The target is the archaeal endoribonuclease Nob1.

Target sequence: MVSKILDATAFYAGIPFVSNDSFMTTSIVYEEIQHIKAKQGALEMLQQTNRLQIRDPSEKNIDIVKDASIKTGDNATISKQDMSIIALALENDCELITDDFAVTNVAKQLKIKTTPLMTQGIKTVGKWISYCSTCGKEFPKEKECPICGNKLNRKLIKKSI

Starting minibinder sequence: GEEIEREIDAVLEKREEKISRIFTAVDYLVEKGKKEPVPEDIKETFVLFLNYKKDEFIEELAKYDHPDARDGIKSLNETFNEQIRRIRQ

The two are predicted to dock like this:
Amino acid sequence: MVSKILDATAFYAGIPFVSNDSFMTTSIVYEEIQHIKAKQGALEMLQQTNRLQIRDPSEKNIDIVKDASIKTGDNATISKQDMSIIALALENDCELITDDFAVTNVAKQLKIKTTPLMTQGIKTVGKWISYCSTCGKEFPKEKECPICGNKLNRKLIKKSI
Amino acid sequence: GEEIEREIDAVLEKREEKISRIFTAVDYLVEKGKKEPVPEDIKETFVLFLNYKKDEFIEELAKYDHPDARDGIKSLNETFNEQIRRIRQ
Repeated sequence: MVSKILDATAFYAGIPFVSNDSFMTTSIVYEEIQHIKAKQGALEMLQQTNRLQIRDPSEKNIDIVKDASIKTGDNATISKQDMSIIALALENDCELITDDFAVTNVAKQLKIKTTPLMTQGIKTVGKWISYCSTCGKEFPKEKECPICGNKLNRKLIKKSI
Repeated sequence: GEEIEREIDAVLEKREEKISRIFTAVDYLVEKGKKEPVPEDIKETFVLFLNYKKDEFIEELAKYDHPDARDGIKSLNETFNEQIRRIRQ
């Protein structure tokens, strides 16, 4: 089974904690997430069970990624951390998990497969609606309740699809 | 409405997909916990992630001195805290 490469956002989204896949990331991405001390127990468990490996790419592959980022016009947008995970994916012929558009552009230039953070698709939707607490009714984009005239509140709802 | 109201609406709408992905991940974790116990360290790490993402969004809304942004912040707190309670059950 081929490992998947994670950026820092994938860690913050909880991907390695809710998936049975094997993962890899770079030391500079891992350093970024370690500042959240409460995560260290779970991160150590992932490493001890070989579900997460810390590997660093060669400087040659980082240079290749930098050149590709110039070709796509994304060099000023991507970070040192981004370059490291793209280079790691190139070096190990691994899929890269990211929602970042600039990272995806550079990865595609290098023929690296990218996958959005959520591969299962969305089963539950968060949506902003207008809500009247007096009438208990939801409306799309209204400022005042069409029934009672009271001011509507912004409300985040969770809805299964 | 006003330019500020449109900016707030854009902020709220911009984040809907990411919030939906987070809600889907919470539902997945809760359903997995029904079949086999999830280690407490994993659950608490995910809770810290949820609080981190909630606070990130709240910081963006807090830039606006406007009732719509305050409503959004209140609703984010209420909704994310409910998801945290579900994880801890």

All structures and outcomes described here come from computation, and none has been measured by experiment.

## Round 1: E5Q and R21K

What do E5Q and R21K, both in the binder's first helix, achieve? The prediction hardly moves, so the parent sequence, the best design so far, stays. Gln5 still touches target Lys143 but loses the salt bridge, while Lys21 forms new ones with target Asp82 and Asp100. Loss and gain may cancel.

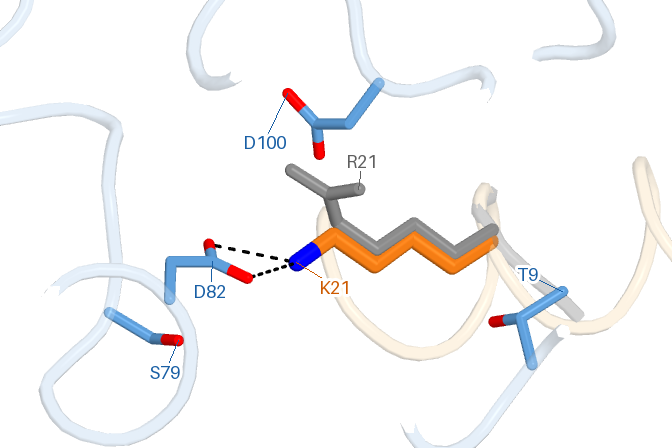
R21K near target Asp82 and Asp100, with the old binder overlaid on the new pose (old side chain gray, new orange, target blue). Dashes in these pictures mark polar contacts in a single prediction; some don't hold up in repeat predictions, and the text doesn't count them.

## Round 2: R21N and Y28Q

How does the same helix take two neutral amides, R21N and Y28Q? The variant scores about level and is set aside. The pose shifts, with Asn21 only grazing target Asp99 and Asp100, and position 28 trading target Val18 for Met118.

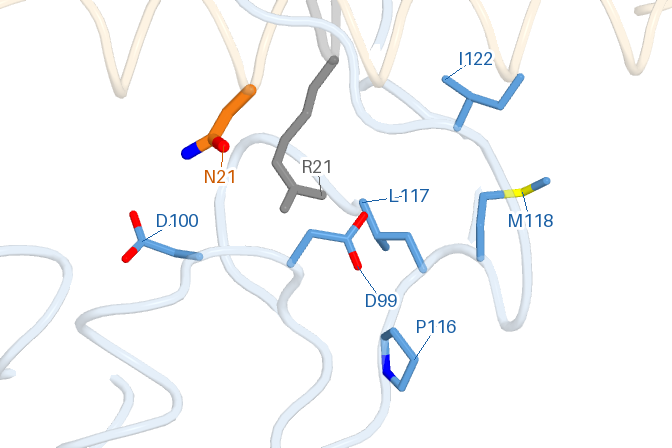
R21N beside target Asp99, Asp100 and Met118.

## Round 3: T24L and D27Y

What if helix 1 receives the bulkier T24L and D27Y? The pair is strongly disfavored by the calculation. In the parent, Thr24 and Asp27 both hydrogen-bond to target Thr124, and Asp27 pairs with target Lys158. The variant cannot be placed reliably, so losing these polar links is only a plausible cause.

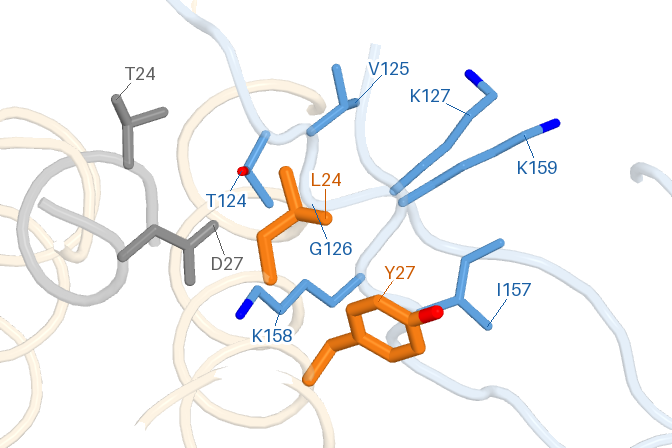
T24L and D27Y laid onto the earlier pose, near target Thr124 and Lys158.

## Round 4: E44K and K53R

Do E44K and K53R in helix 2 make a difference? They come out ahead in the prediction, and both enter the parent sequence. Lys53 only brushes target Tyr12, whereas Arg53, with its broad guanidinium group, lies against it and hydrogen-bonds to its backbone. Position 44 has no lasting contact either way, so arginine is the likelier contributor, though neither replacement is tested alone.

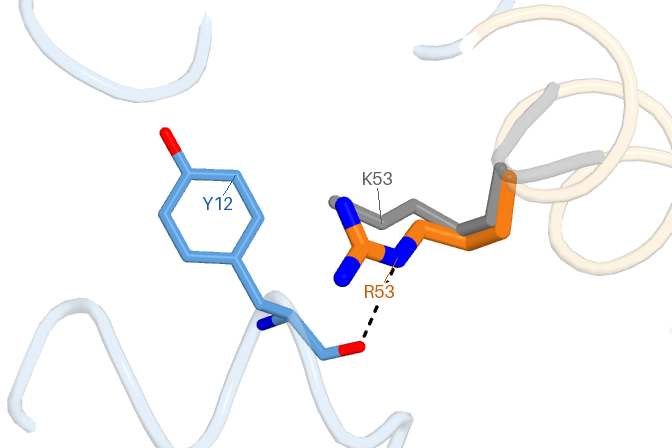
K53R beside target Tyr12, with the old binder overlaid on the new pose.

## Round 5: D68E

Does lengthening an acid in helix 3, D68E, matter? Predicted affinity is essentially unchanged, and Asp68 stays. Glutamate keeps the salt bridge to target Arg154 and swaps target Lys151 for Lys143, which binder Glu5 then loses. The charge pairs seem merely reshuffled.

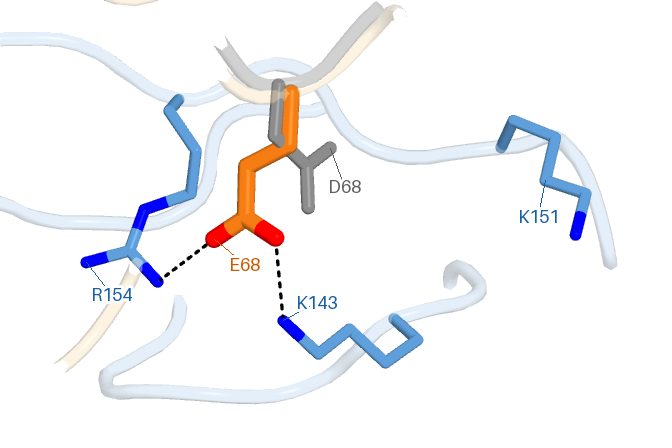
D68E among target Lys143, Lys151 and Arg154.

## Round 6: Y28F and F49D

What follows from Y28F in helix 1 with F49D in helix 2? The modelled interaction gets weaker. Phe28 touches target Val18 just as tyrosine does. Phe49, however, rests on target Tyr12, Ala13, Gly14 and Phe17, and Asp49 leaves this patch for a salt bridge with target Lys39. That bridge probably cannot repay the lost nonpolar contact.

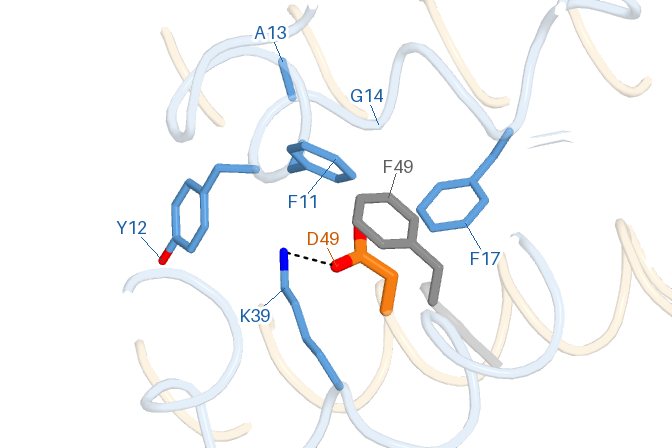
F49D with target Tyr12, Ala13, Gly14, Phe17 and Lys39.

## Round 7: D27L

How does a nonpolar replacement in helix 1, D27L, fare? It is expected to reduce affinity. Leu27 lies against target Ile122 and Lys123 but cannot reproduce aspartate's hydrogen bond to Thr124 or salt bridge to Lys158. As in round 3, this site appears to prefer a polar partner.

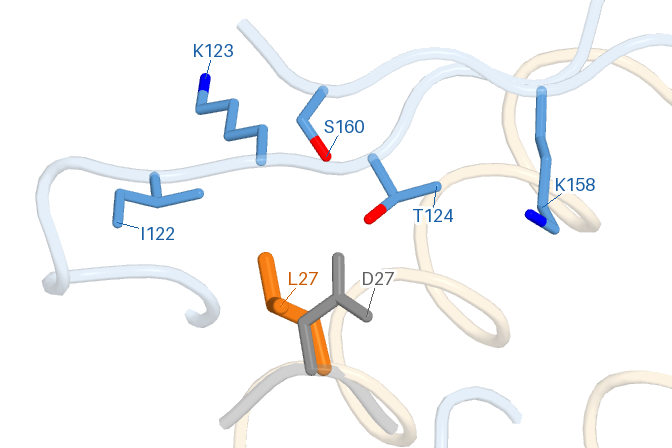
D27L near target Ile122, Lys123, Thr124 and Lys158.

## Round 8: D41W

What does a large aromatic do in helix 2, with D41W? The variant is inferior by the score. Asp41 forms a salt bridge with target Arg51, while Trp41 meets target Phe17 and Ala42 in a shifted pose. The lost bridge and rearranged helix 1 contacts may outweigh what the ring adds.

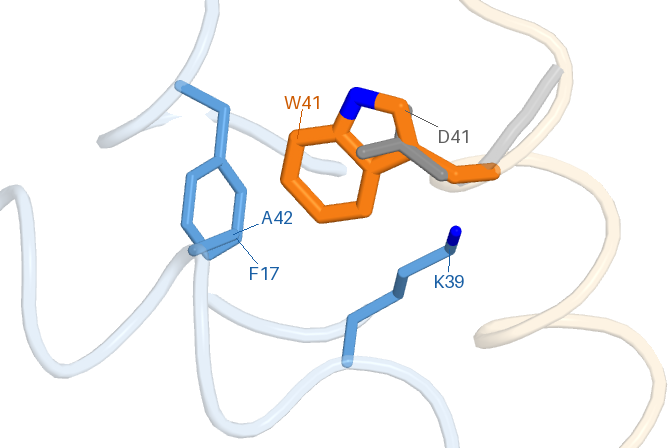
D41W near target Phe17, Lys39 and Ala42, with the old binder overlaid on the new pose.

## Round 9: A25L

And if a small helix 1 side chain grows, with A25L? The modelled interaction gets much stronger, and Leu25 joins the parent sequence. Alanine scarcely reaches target Ala13 and Val18, whereas leucine nestles against Gly14, Val18 and Met118, probably filling a nonpolar gap. Nearby, binder Ser20 and Arg21 gain contact with target Ile122, and binder Thr24 adds a hydrogen bond to the backbone of target Lys123.

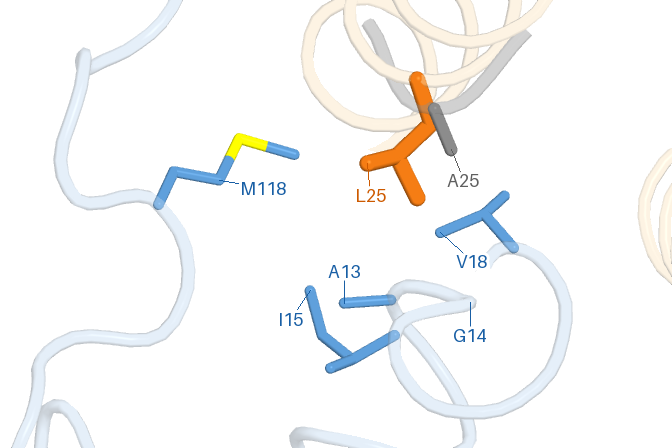
A25L among target Gly14, Val18 and Met118.

## Round 10: R15Q and Q83D

Where do R15Q in helix 1 and Q83D in helix 3 lead? They are favored by the calculation and carried forward. Arg15 has no stable partner, but Gln15 hydrogen-bonds to target Trp128. Asp83 turns a simple contact with target Lys158 into a salt bridge. Either replacement could be responsible, and the gain comes although binder Glu13, Asp27 and Asp68 lose salt bridges.

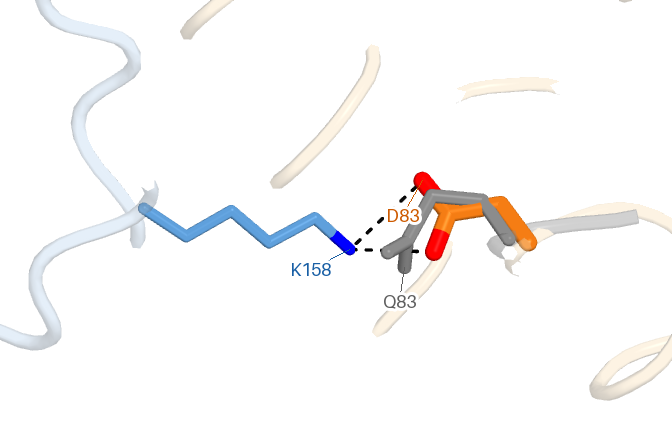
Q83D beside target Lys158.

## Round 11: F49S

Can helix 2 take a small polar residue, F49S? This variant falls far behind in the prediction. Ser49 still reaches target Phe17 but loses Tyr12, Ala13 and Gly14, suggesting that the phenyl ring's broad coverage matters.

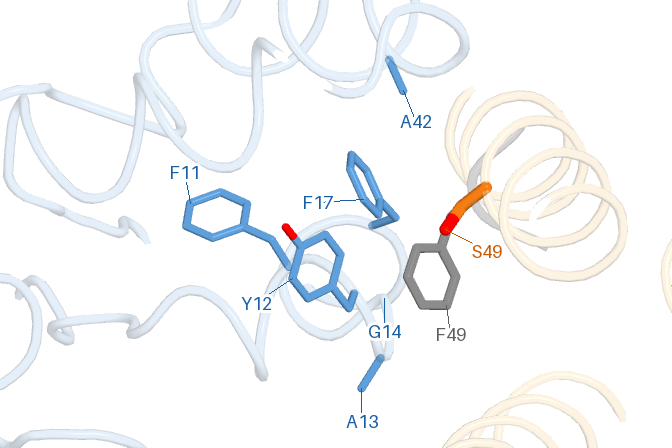
F49S with target Tyr12, Ala13, Gly14 and Phe17.

## Round 12: F49N

Does the somewhat larger F49N behave differently? It too is expected to reduce affinity sharply. Of the ring's target partners, Asn49 keeps only Phe17, and its amide seems too small and polar for the patch.

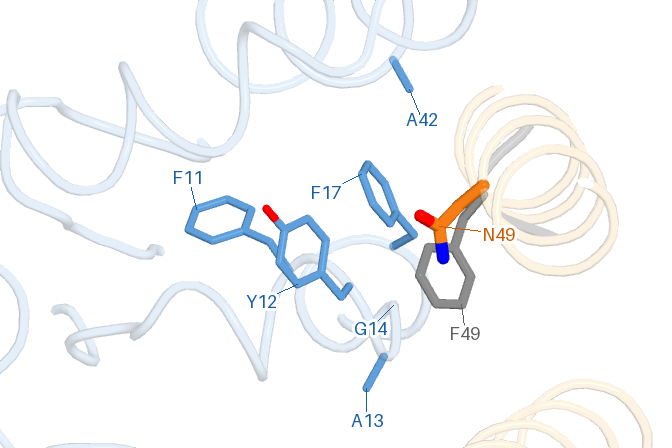
F49N with target Tyr12, Ala13, Gly14 and Phe17.

## Round 13: E2K and I19F

What comes of E2K and I19F in helix 1? The calculation finds little difference, and neither is kept. Position 2 is barely involved before or after. Ile19 touches target Leu156, and Phe19 also reaches Gly126 and Trp128, but binder Ser20 and Leu12 lose hydrogen bonds to those residues, perhaps offsetting the gain.

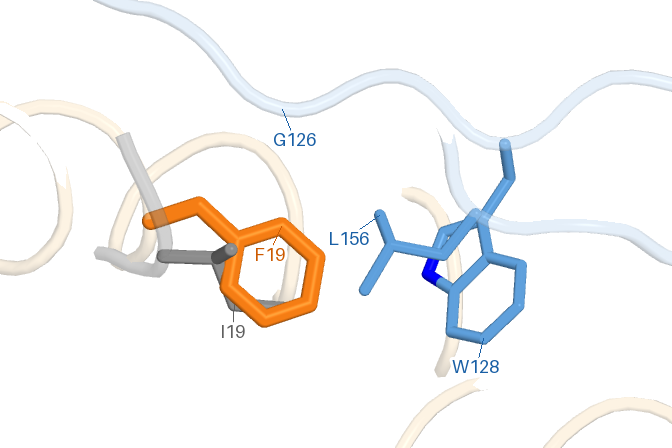
I19F among target Gly126, Trp128 and Leu156.

## Round 14: D68Y

Would an aromatic in helix 3, D68Y, change things? It roughly ties with the parent sequence by the score and is not adopted. Tyr68 leans on target Arg154 as aspartate does and adds a hydrogen bond. The contacts do not explain why this earns nothing.

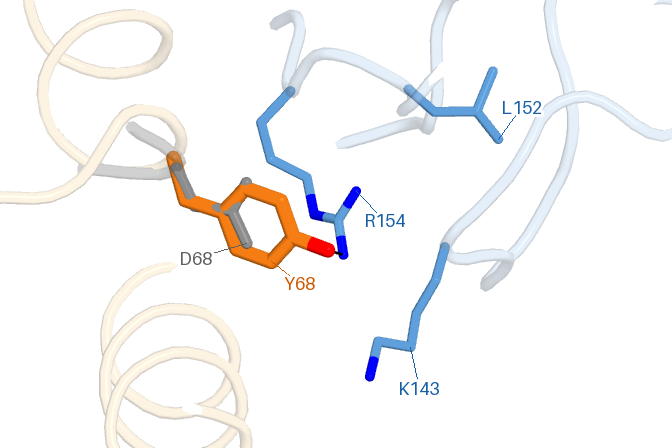
D68Y near target Lys143, Leu152 and Arg154.

## Round 15: D71N and R86E

How do two charge changes in helix 3, D71N and R86E, play out? The modelled interaction holds about steady, and the parent remains. Asn71 keeps the hydrogen bond to target Asn153 but lets go of Arg154. Glu86 removes a positive charge from beside target Lys158 without finding a partner, so the effects may balance.

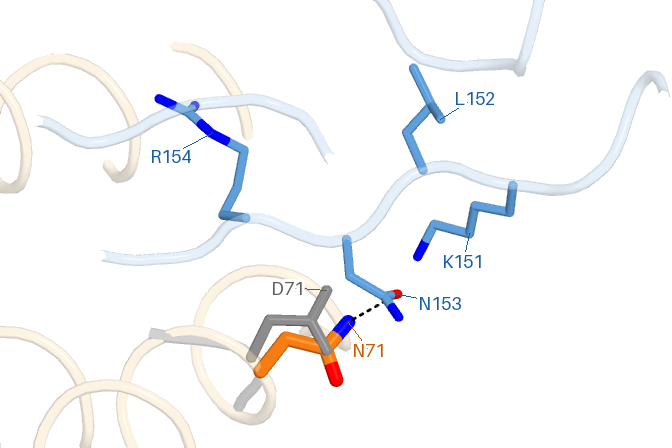
D71N beside target Asn153 and Arg154.

## Round 16: F49V and R86M

What about two nonpolar replacements, F49V in helix 2 and R86M in helix 3? The pair is far inferior by the score. Val49 touches target Phe17 and Lys39 but loses Tyr12, Ala13 and Gly14. Met86 removes the like charge near target Lys158 and makes no persistent contact. Given rounds 11 and 12, the missing ring is the likely cause.

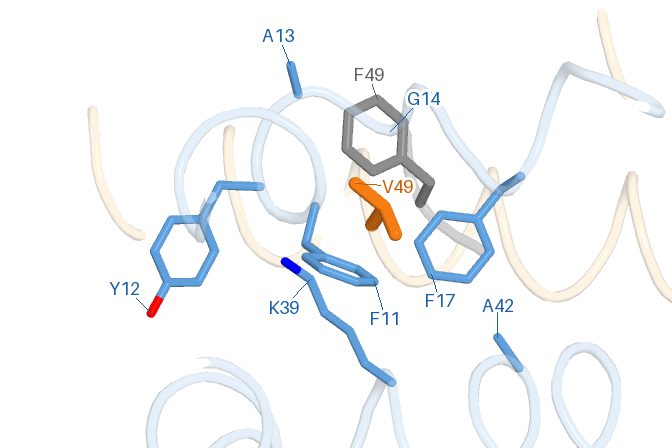
F49V with target Tyr12, Ala13, Gly14, Phe17 and Lys39.

## The resulting design

The best design is the parent sequence from round 10, carrying R15Q, A25L, E44K, K53R and Q83D. It comes out far ahead of the start in the prediction, with a confidently modelled interface.

Final sequence: GEEIEREIDAVLEKQEEKISRIFTLVDYLVEKGKKEPVPEDIKKTFVLFLNYRKDEFIEELAKYDHPDARDGIKSLNETFNEDIRRIRQ

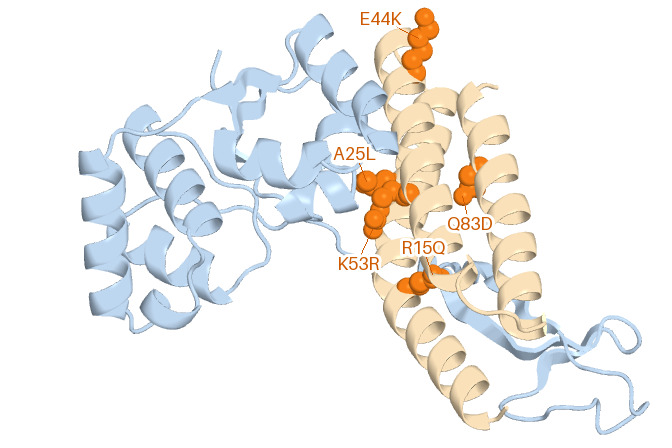
The final complex, with the target pale blue, the binder pale orange and side chains that differ from the start as orange spheres.

## What Nob1 wants from a binder

The predictions favor substantial nonpolar side chains at two binder positions: leucine at 25, against target Gly14, Val18 and Met118, and phenylalanine at 49, across target Tyr12, Ala13, Gly14 and Phe17. Around these they favor polar partners, with binder Asp27, and probably Thr24, hydrogen-bonding to target Thr124. Binder Arg53, Gln15 and Asp83, facing target Tyr12, Trp128 and Lys158 respectively, belong to favored pairs, although their individual worth is unknown. Binder Leu12, Glu16, Phe23, Ser75 and Leu76 line the surface around target Trp128 and Leu156, but remain untested.

The calculations argue against smaller or polar residues at binder position 49, a hydrophobic side chain in place of Asp27, and tryptophan in place of Asp41. They are largely indifferent to the replacements tried at positions 21 and 68, where a new salt bridge or hydrogen bond brings no clear predicted gain.